# A minibinder on the helical face of SdhE

The binder covered a largely basic surface near the N-terminus of SdhE, an FAD assembly factor from Hyphomicrobiales: one face of a helix and the loop after it. Binding was judged by scoring the interfaces of predicted structures, so structures and outcomes alike were computed rather than measured.

Target sequence: MNSQDVRLKRAYYRACHRGTKEMDWMLGRFAGAALETMNHDDLTTFEELIALPEPLIDAMLKGAAHADGSMADMIARIRRHHGMDTPTA

Starting binder, 92 residues: SMEEKEAIVREYVKEIEGLLKKQVKIKEEGGDPKEFKRLFEEVMNLIFKIKAIMDGNLRLLIAKFDEWSEEELAILFNTIEKVEEEERRRRQ

At the start, the binder's helix 3 (L58 to D66) lay along target R10, Y13, R14, H17 and R18. Its helix 4 covered target M1, S3, V6, K9, R10 and Y13.

## Helix 4 and the start of helix 3

The first design, R59D+F77Y+E84M, was predicted to bind far more weakly than the starting binder. R59 had hydrogen bonded to the backbone of target R18, F77 had packed against target M1, K9, R10 and Y13, and E84 had grazed Y13. The new complex could not be placed reliably, and no substitution could be singled out.

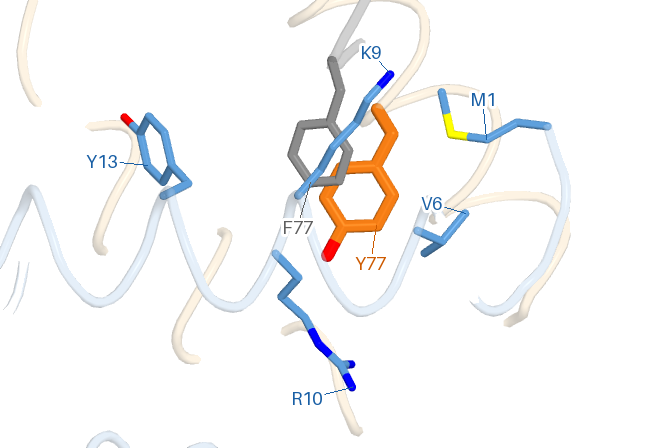
F77Y beside target M1, V6, K9, R10 and Y13, with the old side chain gray, the new one orange and target residues blue. Dashes in these pictures mark polar contacts in a single prediction; only those that persist from model to model count as bonds in the text.

R59K alone weakened predicted binding and left the pose uncertain. Lysine keeps the charge, so arginine's longer reach and flat guanidinium group may have suited target R18 better.

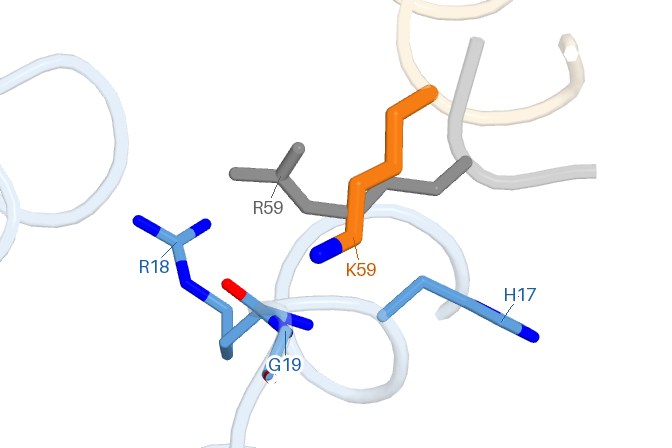
R59K near target H17, R18 and G19.

With F77K+N78F+I80L, predicted binding was much weaker. N78 had only brushed target M1, and I80 had rested on Y13. No dependable pose emerged. Putting a positive charge near target K9 and R10 made F77K a plausible but unproven cause.

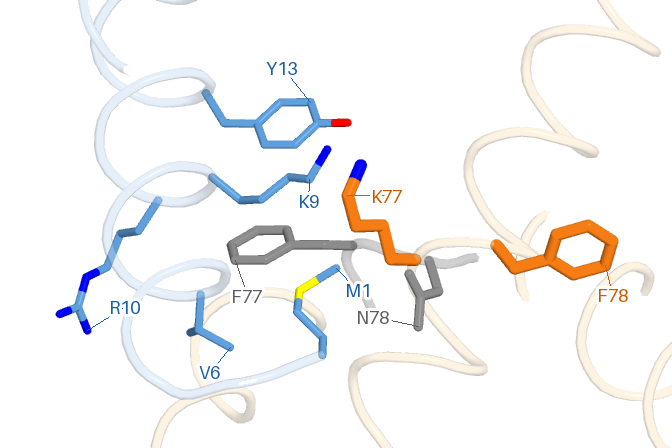
F77K+N78F laid onto the earlier pose, beside target M1, V6, K9, R10 and Y13.

E29S+R59D+A74D was also expected to bind far more weakly. E29 had made no lasting target contact, while A74 had touched target M1. The pose was unresolved, but the aspartates may have cost the bond to R18 and set a charge against nonpolar methionine.

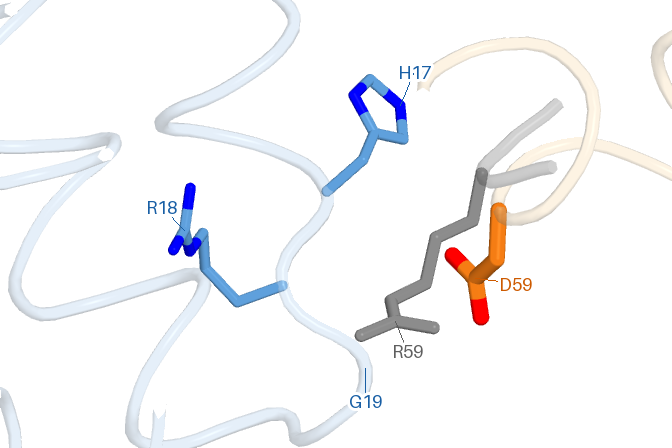
R59D laid onto the earlier pose, near target H17, R18 and G19.

## Helix 3 and the loop before it

D55G was predicted to bind far more tightly and became the running best. Neither residue at this loop position touched the target steadily. Elsewhere, binder L58 gained a backbone hydrogen bond to target H17, F65 gained packing on Y13, and D66 lost its salt bridge to R10. Glycine allows backbone angles that other residues disfavor, which may have let helix 3 settle better.

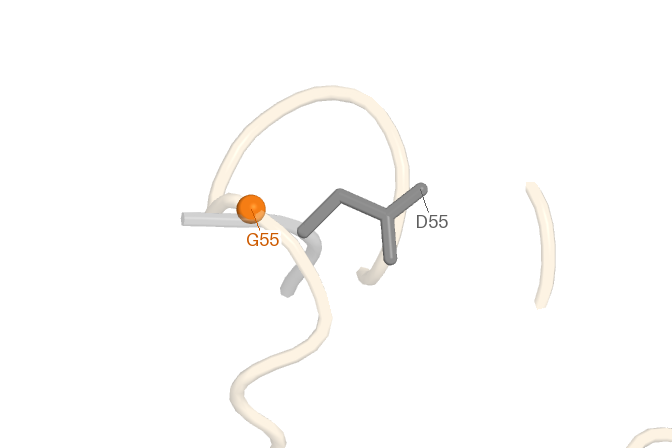
D55G, with the old binder laid onto the new pose and no target residue close enough to draw.

Adding K49I+A63P+D66Y tightened predicted binding further, and all three were carried forward. Positions 49 and 63 had no steady target contact before or after. D66 had formed a salt bridge with target R14, whereas Y66 packed on R10 and R14 and hydrogen bonded to R14. Aromatic rings pair well with arginine, making tyrosine a likely contributor, though this design did not isolate it.

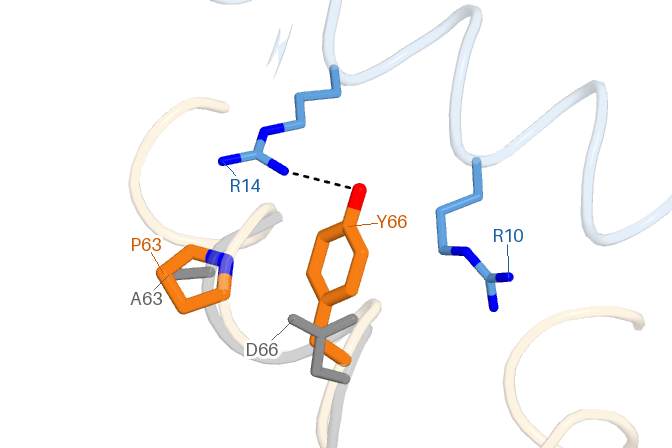
D66Y+A63P with target R10 and R14.

## Positions facing R10, Y13 and H17

F77W made predicted binding much weaker than in the running best. Tryptophan touched the same target residues as phenylalanine: M1, V6, K9, R10 and Y13. Binder L73 lost its packing on V6, and E70 picked that residue up. These shifts hardly explained the loss, although the larger ring may have crowded the site.

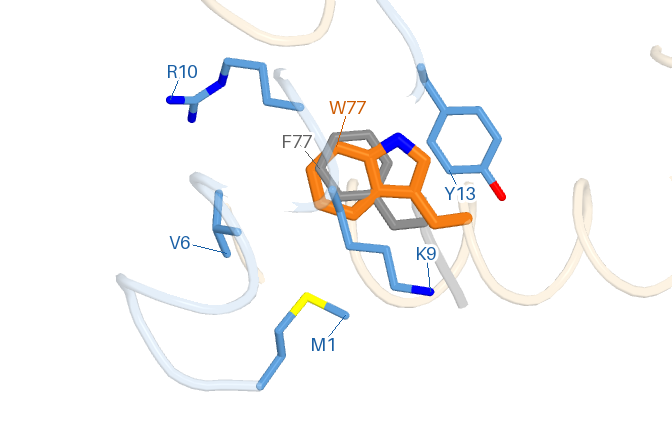
F77W among target M1, V6, K9, R10 and Y13.

The L58F design was modelled to bind far more weakly. Leucine had packed on target H17 alongside the backbone hydrogen bond. With phenylalanine there was no trustworthy pose, perhaps because a rigid ring could not fit the same space.

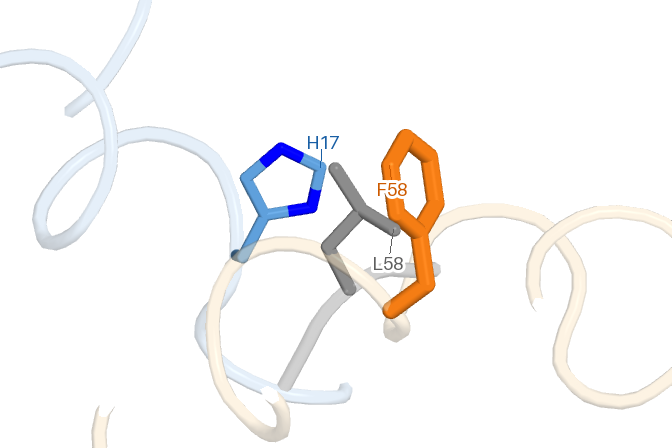
L58F laid onto the earlier pose, beside target H17.

Y66Q sharply weakened predicted binding. Tyrosine had covered target R10 and R14 and hydrogen bonded to R14, but glutamine only skimmed R14. It offered neither tyrosine's ring nor the original aspartate's charge, so it probably had little hold on the arginines.

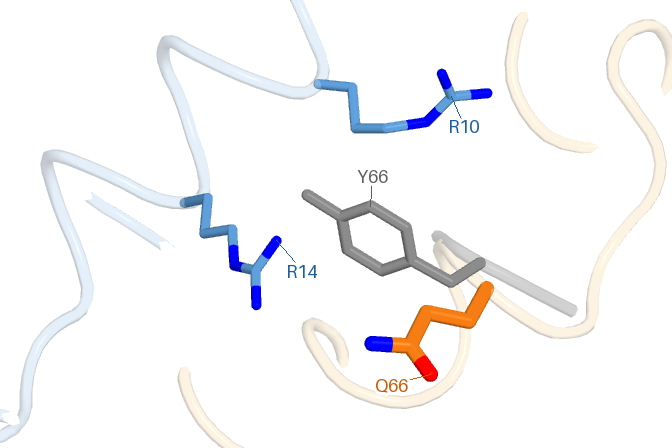
Y66Q with target R10 and R14.

F65Y+F77Y was predicted to bind much more weakly. Both phenylalanines had packed on target R10 and Y13, with F77 also reaching M1, V6 and K9. The model gave no reliable placement. Burying a hydroxyl without a partner is costly, and that could have happened at either position.

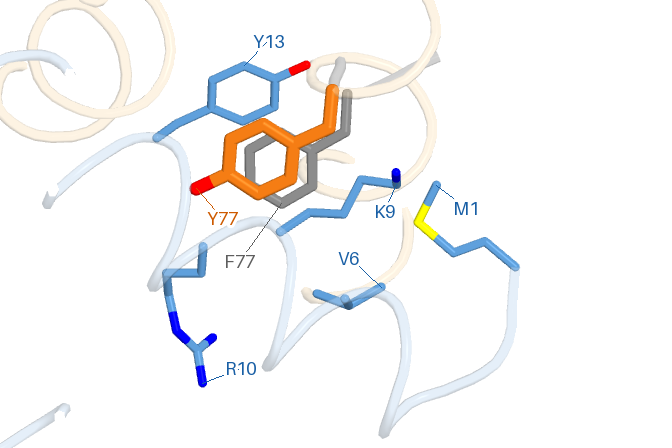
F77Y laid onto the earlier pose, among target M1, V6, K9, R10 and Y13.

F65L+I80L was predicted to bind more tightly and became the running best. L65 gave up phenylalanine's contact with target Y13, kept packing on R10 and gained a backbone hydrogen bond to R10. L80 rested on Y13 as isoleucine had, and binder E84 now packed on and hydrogen bonded to Y13. The leucines may have allowed a closer fit, but their shares could not be separated.

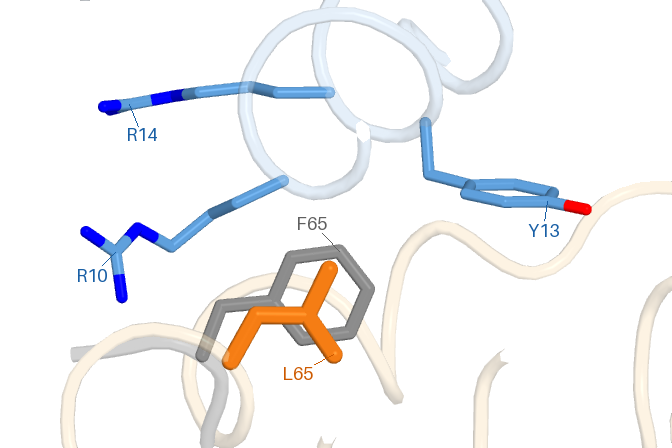
F65L beside target R10, Y13 and R14.

Predicted binding became far weaker with L58T+L65Q. The leucines had packed on target H17 and R10, respectively, and the new pose was too uncertain to read. Polar side chains presumably replaced that nonpolar surface poorly.

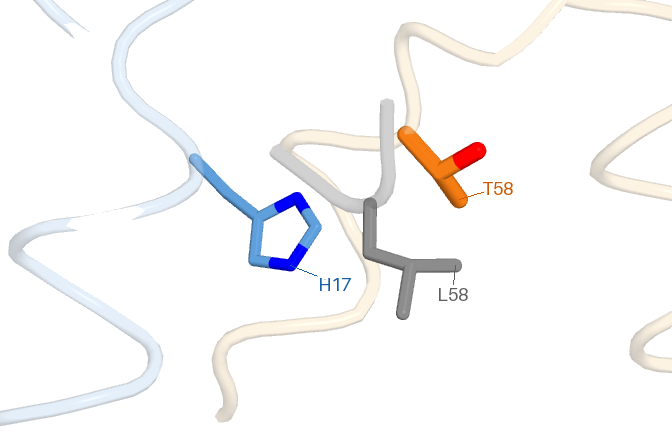
L58T laid onto the earlier pose, beside target H17.

L58S by itself was expected to bind much more weakly. Both contacts from this position to target H17 disappeared, replaced by a backbone hydrogen bond to Y13. Binder L61 and L65 gained packing on Y13, while I62 lost H17 and F77 lost M1 and V6. Together with L58F, this suggested that leucine's size and shape helped keep the whole interface aligned.

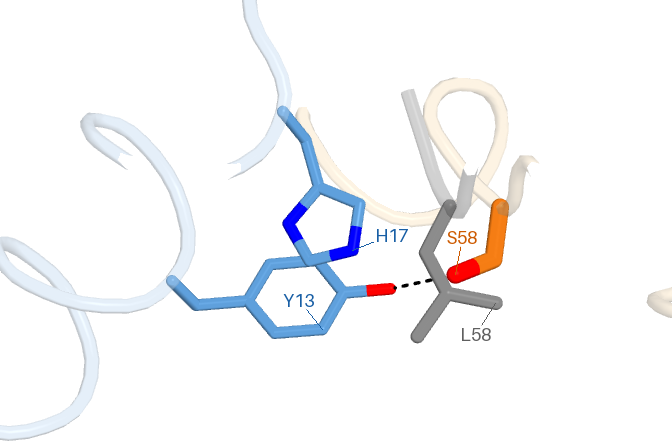
L58S with target Y13 and H17.

## Contacts along helices 3 and 4

For Y66Q+L73M, the prediction was far weaker binding. Y66 had packed on target R10 and R14, whereas Q66 reached only R10. M73 stayed on target V6, like leucine. Since Y66Q had already been costly alone, it probably accounted for much of the loss.

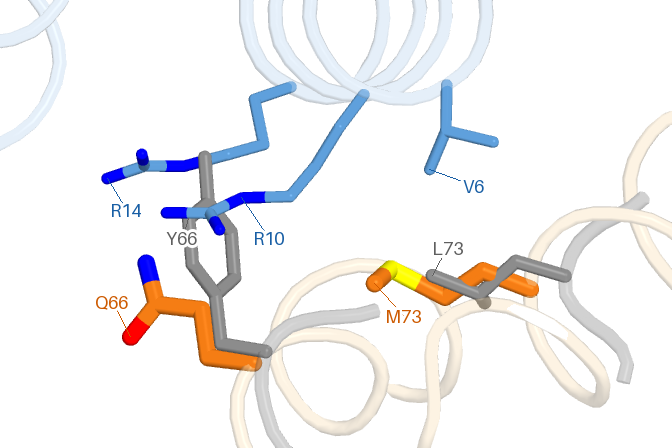
Y66Q+L73M with target V6, R10 and R14.

I62A+E70G was predicted to bind much more weakly. I62 had spanned target Y13, R14 and H17, and E70 had packed on and hydrogen bonded to S3. No clear pose remained. Either truncation could have removed an anchor, and glycine may also have destabilized helix 4.

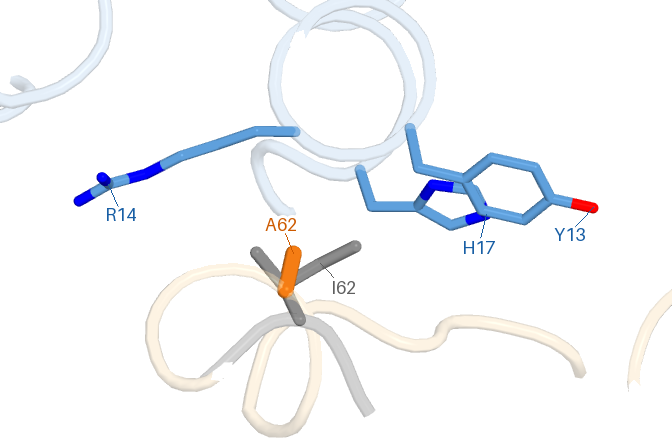
I62A beside target Y13, R14 and H17.

Combining R59I+F77Y+L80Q gave far weaker predicted binding. By then R59 only grazed target H17, R18 and G19, while F77 and L80 both packed on Y13. The complex could not be placed with confidence. Added polarity around Y13 was a reasonable suspect, although neither F77Y nor L80Q was ever tried alone.

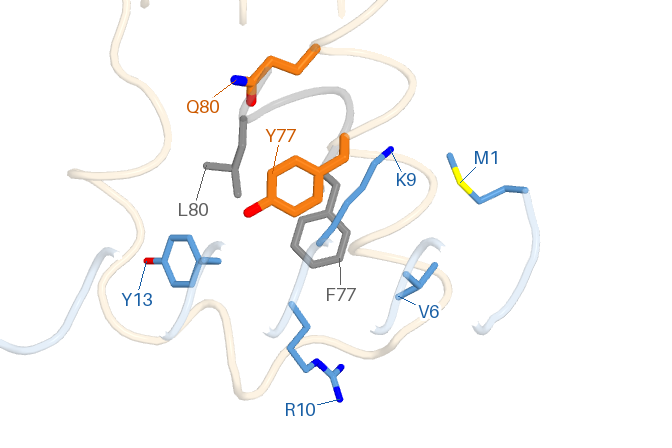
F77Y+L80Q near target M1, V6, K9, R10 and Y13.

A74W+E84V was modelled to bind far more weakly, with no settled pose. A74 had touched target M1, where tryptophan may have been too bulky. Valine also could not supply the side-chain hydrogen bond that glutamate can offer target Y13.

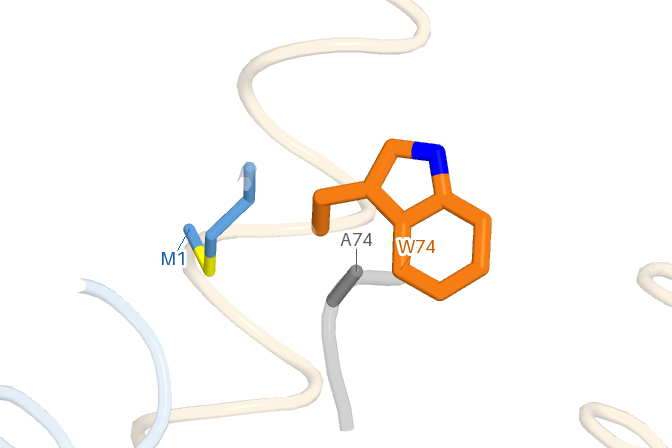
A74W laid onto the earlier pose, beside target M1.

## The whole interface

The best design overall carried K49I+D55G+A63P+F65L+D66Y+I80L and was predicted to bind far more tightly than the start, in a confidently modelled pose.

Final binder: SMEEKEAIVREYVKEIEGLLKKQVKIKEEGGDPKEFKRLFEEVMNLIFIIKAIMGGNLRLLIPKLYEWSEEELAILFNTLEKVEEEERRRRQ

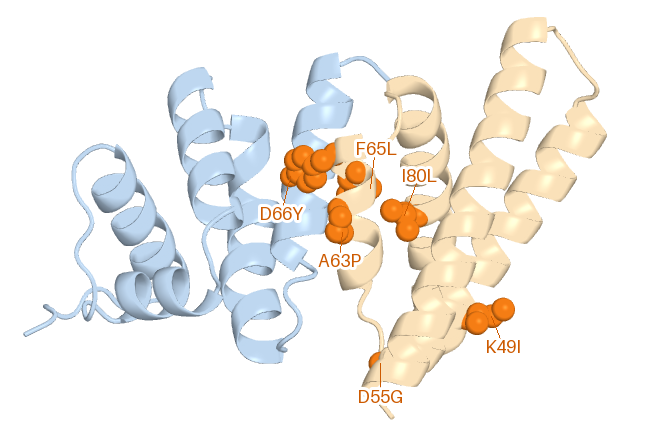
The final complex, with the target pale blue, the binder pale orange and side chains that differ from the start as orange spheres.

Against this target, the predictions favored well-fitted nonpolar side chains along the helix and its following loop. Binder L58 covered target H17, I62 spanned Y13, R14 and H17, L65 met R10, and L80 rested on Y13. F77 anchored helix 4, with L73 on target V6 and a small A74 against M1. Tyrosine at binder position 66 suited target R10 and R14, and glycine was favored at loop position 55.

Polar contacts lined the edges: binder N57 to target D24, E70 to S3, E84 to Y13, and a salt bridge from E81 to K9. Their individual value was not isolated. Arginine was preferred to lysine at binder position 59, at least in the starting design.

The predictions argued most directly against phenylalanine or serine at binder position 58, glutamine at 66 and tryptophan at 77. Less directly, they discouraged polar groups at 65, 77 and 80, bulk or charge at 74, and truncation at 62 or 70.